Side-chain substitutions in a minibinder against exodeoxyribonuclease VII

Our target is the large subunit of exodeoxyribonuclease VII from Lactobacillales.

The target sequence used here: MEYLTVSALTKYIKRKFDADPYLEKVFLTGEISNFRLRPNHQYFSIKDDQAKISAVMFKNAFRKLNFQPEEGMKVMVVGRISIYETTGNYQIYIDQMEPDGIGALYQAYEQLKKNVRK

The starting binder sequence: GEINFISKEEAIEKLQFYISVFEPGIDEGVTLEDVVDVLEDVQYEDDNGKKYTKEDLTKIVEDYLKENGKSEDSNKDLIDALKGLLEFVKQ

Computed backbone of the complex, before any changes:
Amino acid sequence: MEYLTVSALTKYIKRKFDADPYLEKVFLTGEISNFRLRPNHQYFSIKDDQAKISAVMFKNAFRKLNFQPEEGMKVMVVGRISIYETTGNYQIYIDQMEPDGIGALYQAYEQLKKNVRK
Amino acid sequence: GEINFISKEEAIEKLQFYISVFEPGIDEGVTLEDVVDVLEDVQYEDDNGKKYTKEDLTKIVEDYLKENGKSEDSNKDLIDALKGLLEFVKQ
Repeated sequence: MEYLTVSALTKYIKRKFDADPYLEKVFLTGEISNFRLRPNHQYFSIKDDQAKISAVMFKNAFRKLNFQPEEGMKVMVVGRISIYETTGNYQIYIDQMEPDGIGALYQAYEQLKKNVRK
Repeated sequence: GEINFISKEEAIEKLQFYISVFEPGIDEGVTLEDVVDVLEDVQYEDDNGKKYTKEDLTKIVEDYLKENGKSEDSNKDLIDALKGLLEFVKQ
């Protein structure tokens, strides 16, 4: 019986991911977690009650946002899934991000409060 | 305020993650500032209770660059320095 090496298995899995057009442009909703503002590229997570995925948003995509992402904010993202072959980890590389419905409503509410008060 | 020190094992995992982002992202422009920033997330306490702060980790990276690199702004040298730090943490 022949056993696969870890690298052979990882390469096979990466080929499956790269060949799947759905993973080239994924529409994902979830909650931002493990977020802090970075100098250029952003690294954080998108989660729900069951699962979490690592997320990367490179500088050029991030600078196009019209809102400030925050820890705990619900968002809708568009991006691609890729596996880093050396570690077998996969991430979503986000091209677009918007506040989710409830999150967007909450942001609008908080902005309205600030503008009306003082 | 307070520095949250993680375990040695978690620091290894986080360093592996950041290398996994920076290495394929060489053409996206990784800088020393980006490297130093992520060291805040890997401040750890080793098995003997010794704590390594962002400043301690930054010095290790900078010492590596001084001894092995020709320019602190070289993407390859920065990634190699992070890999060197990873090996330091693993020992």

All structures, and all gains and losses in binding, are computed predictions that no measurement has checked.

We begin with F17I+E23F+E28M+E33D. In the binder's first helix, F17 rests against the target's Y43, S54 and Q91, E23 hydrogen-bonds to target Y84, and E28 lies against target F58. In the second helix, E33 touches target P39. The calculation strongly disfavors this variant and cannot place it reliably on the target. We cannot tell which substitution is responsible, and the starting design remains the parent sequence.

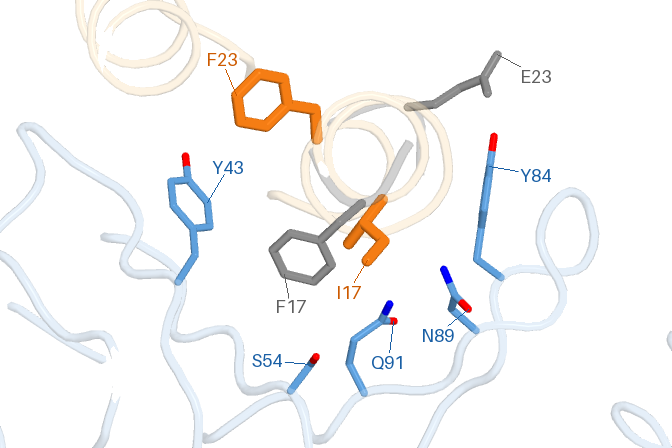
F17I and E23F on the earlier pose near target Y43, Y84 and Q91, with old side chains gray, new ones orange and target residues blue. Dashes in these pictures mark polar contacts in a single prediction; the description keeps to bonds found in a majority of the models.

Now take E33F alone, which puts an aromatic ring in place of the glutamate lying on target P39. This variant is far inferior by the score, with no dependable bound structure. Rings often stack well on proline, but this site may prefer a flexible, polar side chain.

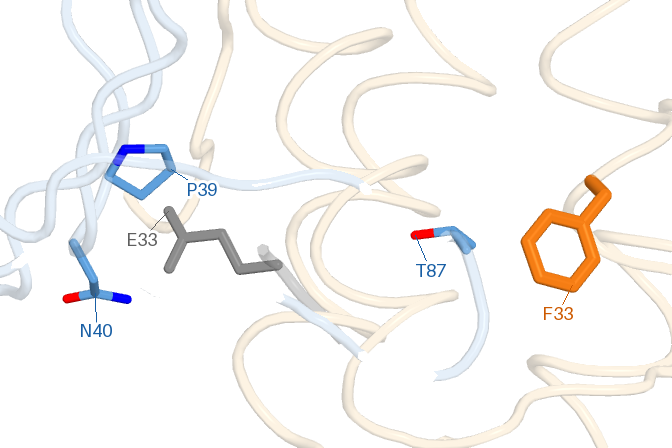
E33F, overlaid on the earlier pose, beside target P39, N40 and T87.

Y18H changes a first-helix tyrosine that hydrogen-bonds to target R38 and leans on target Y43. The variant is predicted to bind worse. Histidine still meets Y43, but the bond to R38 is gone, and the smaller, more polar ring probably makes a poorer packing partner.

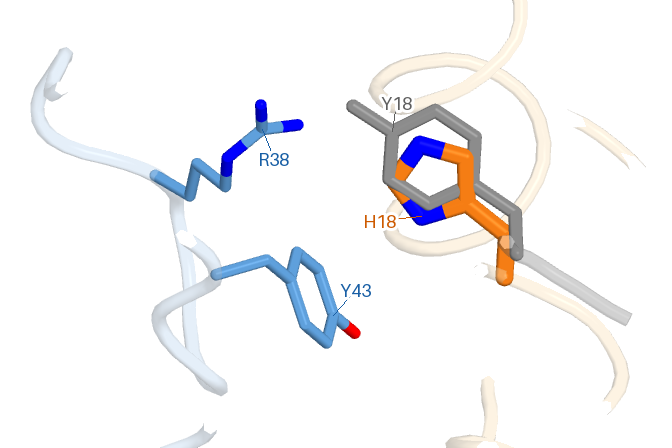
Y18H with target R38 and Y43.

One turn along the helix, binder F22 also sits against target Y43, and the substitution here is F22W. The calculation favors it. Tryptophan hydrogen-bonds to Y43, and its ring NH, a donor that phenylalanine lacks, is a plausible source of the gain. The surroundings adjust too. Binder V21 leaves target Y43 for target F58, and binder D37 settles against target R38, while binder S20 loses its bond to target Q91 and binder E23 packs less on target Y84. We carry F22W forward.

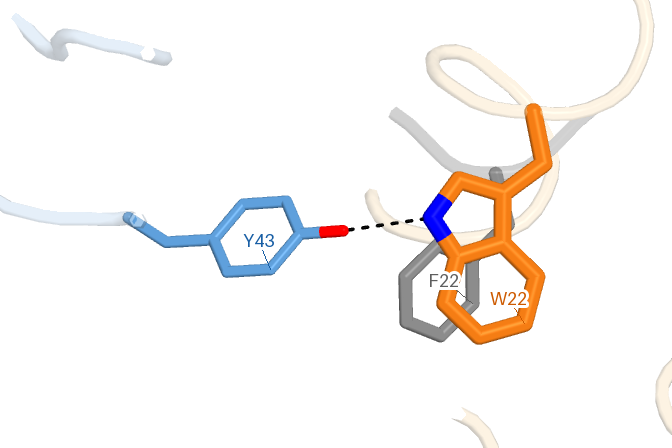
F22W next to target Y43.

On this new parent sequence, E33Y replaces the glutamate at target P39 with tyrosine. Predicted binding is much worse. The tyrosine finds no lasting partner, and binder D37 loses its salt bridge and backbone hydrogen bond to target R36, along with its packing on target R38. A bulky ring here seems to unsettle the next turn of the helix, even when it carries a hydroxyl.

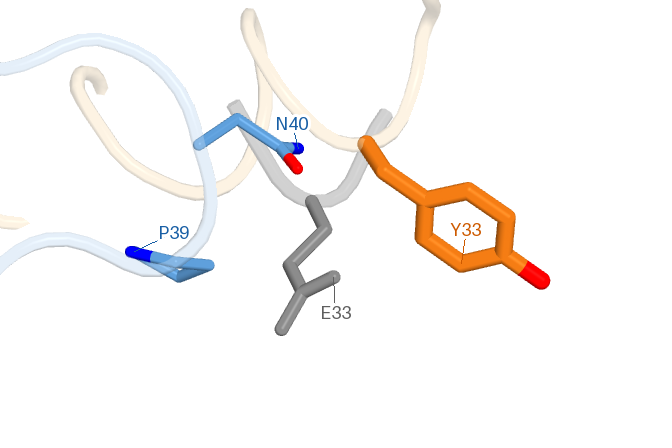
E33Y with target P39 and N40.

D34N+E40N turns two second-helix acids into amides. Binder D34 touches and hydrogen-bonds to target N40, while binder E40 forms a salt bridge with target R36. The pair is heavily disfavored by the calculation, and the binder's placement becomes uncertain. Removing negative charge near the target's arginines may be the cause, although neither substitution is tested alone.

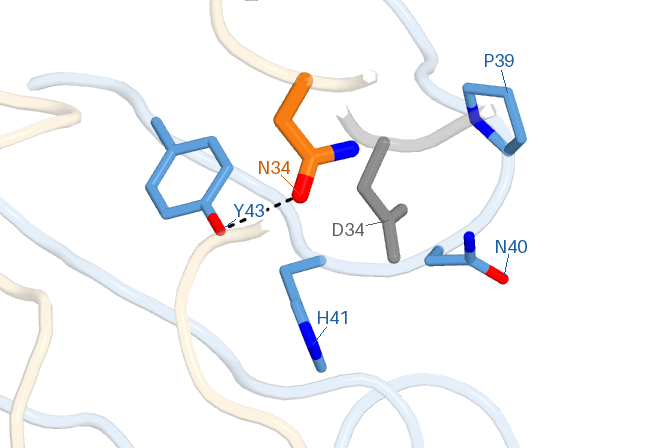
D34N among target P39, N40, H41 and Y43.

Back in the first helix, I26A trims an isoleucine that touches target F58. The score is essentially unchanged. Alanine makes no steady contact, which suggests that this bit of hydrophobic packing contributes little. The parent sequence keeps I26.

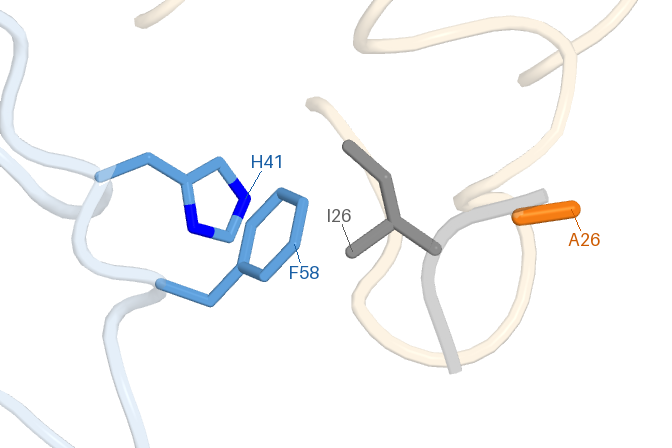
I26A near target H41 and F58.

What does one extra methylene do? D41E lengthens the second-helix aspartate that forms salt bridges with target R36 and R38. The variant is inferior by the score. Glutamate keeps both bridges, but binder D37 no longer rests on R38, and binder E40 loses its bridge to R36. The longer side chain probably repositions the arginines, so reach appears to matter as well as charge.

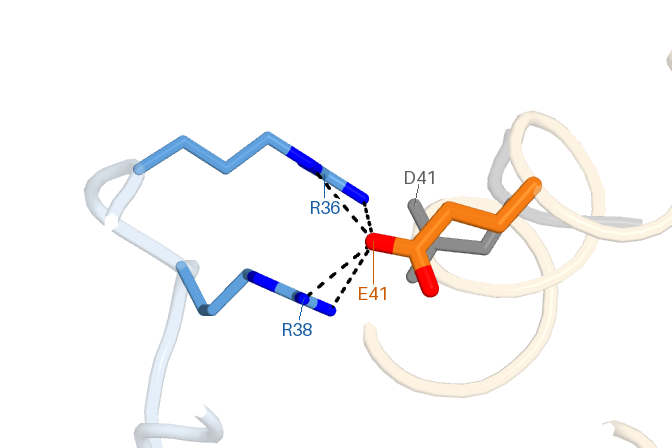
D41E with target R36 and R38.

Next comes F17Y+E23P+I26V+D37Q. Binder F17 contacts target Y43 and Q91, E23 bonds to target Y84, and I26 meets target F58. Binder D37 pairs with target R36 and R38 and touches target P39. This variant is predicted to bind far worse, and no trustworthy complex emerges. Proline could distort the first helix, and glutamine cannot form the salt bridges of D37, but we cannot separate these effects.

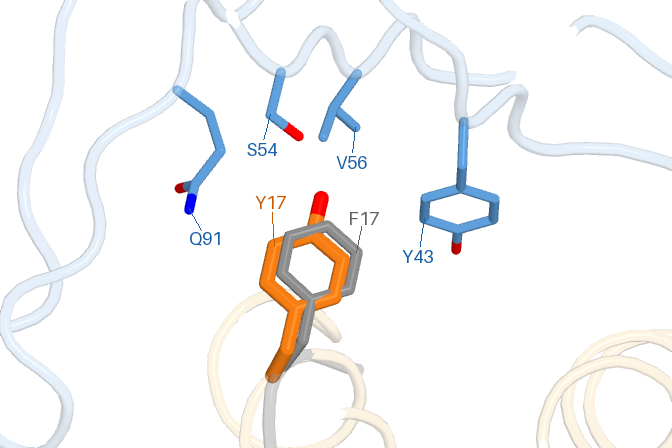
F17Y, superimposed on the earlier pose, with target Y43, S54, V56 and Q91.

E33L+D34L puts leucines where the binder's acids meet target P39 and N40. The calculation disfavors it by a wide margin and leaves the binding arrangement unresolved. A leucine side chain cannot hydrogen-bond to N40, and this target loop likely suits polar partners better.

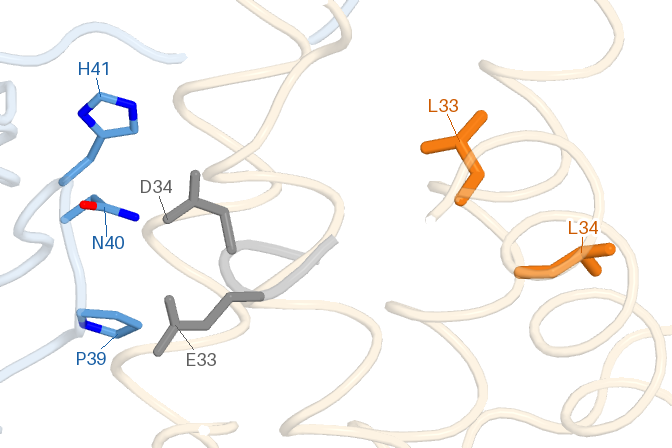
E33L and D34L on the earlier pose, beside target P39, N40 and H41.

In E28N+E33K, we change one glutamate that now lies against target N60 and another that lies against target P39. The result is inferior by the score. Lysine preserves the P39 contact, while the shorter asparagine only grazes target K59. The cost could come from lost reach at position 28, or from adding positive charge opposite an already basic surface.

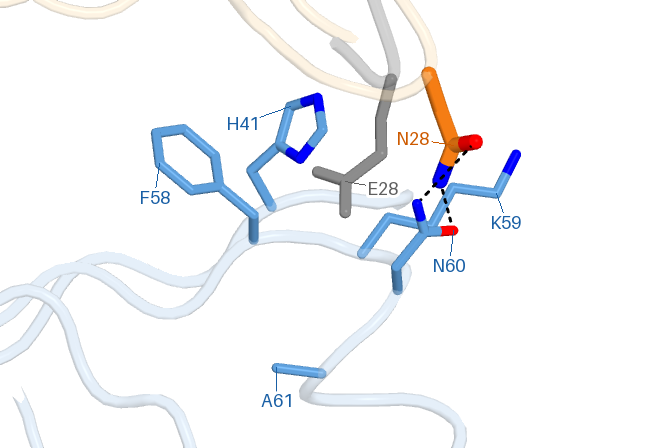
E28N with target H41, F58, K59 and N60.

S20E+P24I alters successive turns of the first helix. Binder S20 touches target Y84, and P24 has no steady partner in the current parent sequence. This variant is predicted to bind better. Glutamate stays on Y84, and isoleucine reaches target F58 and Y93, although binder E40 loses its salt bridge to target R36. New hydrophobic packing and the removal of a proline from a helix are both reasonable explanations, but the credit belongs to the pair. Both substitutions join F22W in the parent sequence.

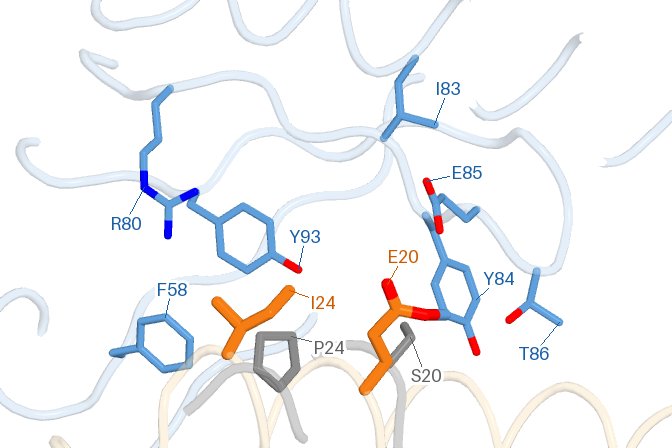
S20E and P24I with target residues including F58, Y84 and Y93.

Y18P+E20V replaces the tyrosine resting on target Y43 and the glutamate resting on target Y84. It is far inferior by the score. Valine still touches Y84, but proline loses hold of Y43, and binder D37 stops packing against target R38. I would suspect the proline, which removes both a ring and a backbone NH from the helix, though valine may contribute.

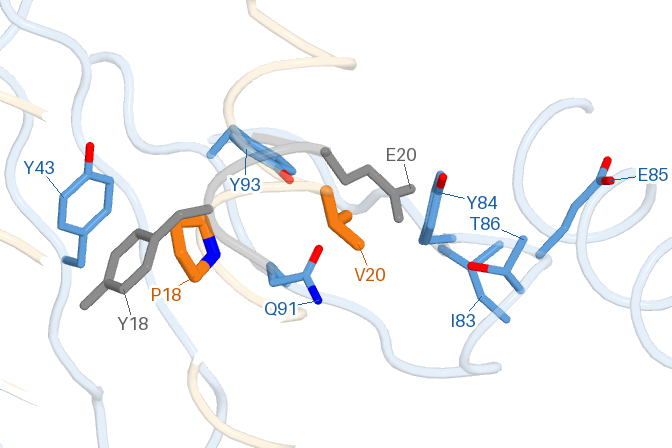
Y18P and E20V with target residues including Y43, Y84 and Q91.

Consider Q16M+E20L+V21G+E28Q. Binder Q16 has no stable contact here, E20 lies on target Y84, and V21 sits against target V56 and F58. Binder E28 touches target F58 and N60, with a hydrogen bond to N60 and a backbone hydrogen bond to target K59. The calculation strongly disfavors the combination. Methionine picks up target Y84 and T87, and leucine keeps Y84, but glycine hardly reaches target F58 and Y93, and glutamine only brushes N60. The losses at positions 21 and 28 seem to outweigh any added packing, and glycine may also loosen the helix.

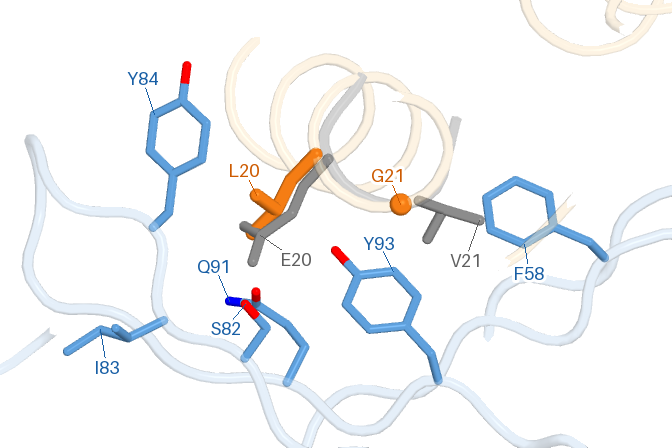
E20L and V21G near target F58, Y84 and Y93, with the old binder laid onto the new pose.

F5Y adds a hydroxyl to a binder loop residue that has no regular contact with the target. Predicted binding stays about the same. The tyrosine finds no partner either, as we might expect away from the interface, and the parent sequence retains F5.

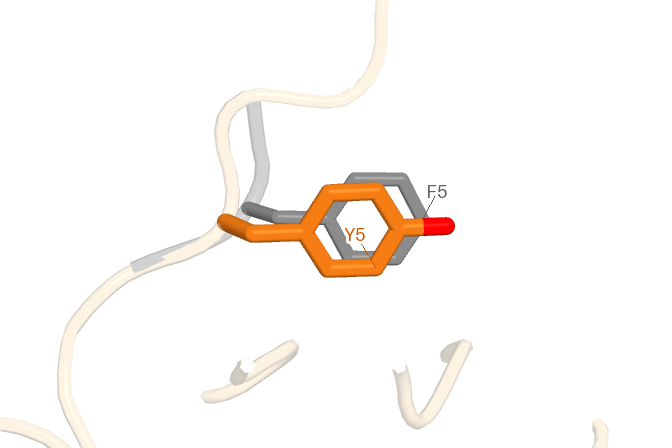
F5Y, with no target residue near enough to draw.

Y18F+E62L+N75T+K90Q removes the hydroxyl from the binder ring lying on target Y43 and changes three residues in the third and fourth helices that make no steady target contact. The variant is superior by the score. Phenylalanine stays on Y43, and the other three remain unengaged, so the contacts do not explain the gain. Position 18 evidently can do without its hydroxyl, while the other substitutions might act through the binder's own fold. All four enter the parent sequence.

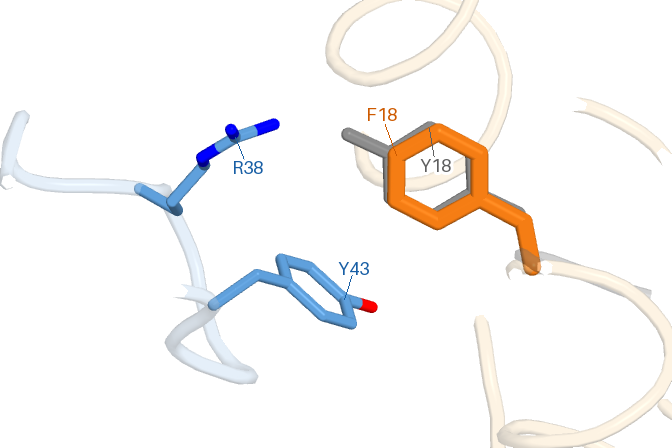
Y18F beside target R38 and Y43.

E20R+E28G changes the glutamate on target Y84 and the glutamate that touches target F58 and hydrogen-bonds with target K59 and N60. This variant is predicted to bind much worse. Arginine still lies on Y84 but brings its positive charge close to target K14, and glycine barely reaches K59 and N60. Binder F17 shifts from target Y43 and V56 to Y84, while binder I26 picks up target H41 and F58. Charge repulsion and the lost hydrogen bonds may together displace the first helix.

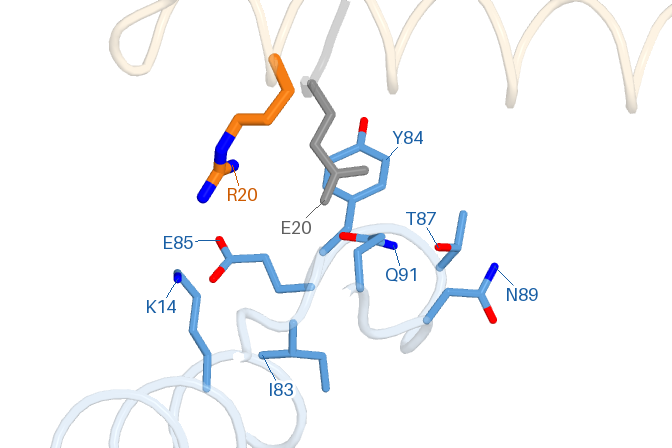
E20R with target residues including K14, Y84 and Q91.

The best design, then, carries Y18F+S20E+F22W+P24I+E62L+N75T+K90Q. It is predicted to bind far better than the starting design, and its interface is modelled with confidence.

Its sequence: GEINFISKEEAIEKLQFFIEVWEIGIDEGVTLEDVVDVLEDVQYEDDNGKKYTKEDLTKIVLDYLKENGKSEDSTKDLIDALKGLLEFVQQ

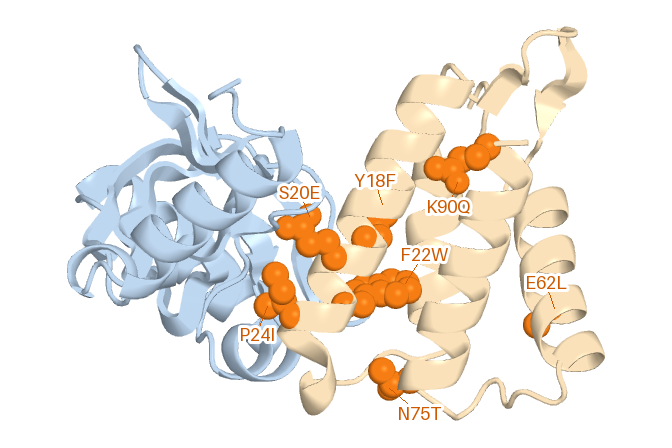
The whole final complex, with the target pale blue, the binder pale orange and side chains that differ from the start as orange spheres.

So what does this target want from a binder? Along the first helix, the predictions favor aromatic and branched hydrophobic side chains. Binder F17 and F18 pack against target Y43, W22 hydrogen-bonds to it, and V21 and I24 cover target V56, F58 and Y93. Glutamates flank this patch, with E20 on target Y84 and E28 at target K59 and N60. Of the substitutions kept, only F22W is shown to help on its own.

Along the second helix, the predictions favor acids: E33 at target P39, D34 at target N40, and D37 and D41 at target R36 and R38, with the shorter aspartate preferred at position 41. Binder positions 5 and 26 tolerate the single substitutions tried. The predictions argue against aromatic rings at position 33. More tentatively, because those substitutions come in groups, they also argue against neutralizing or reversing the interface acids, shortening the side chains at 21 and 28, and putting proline or glycine into the first helix.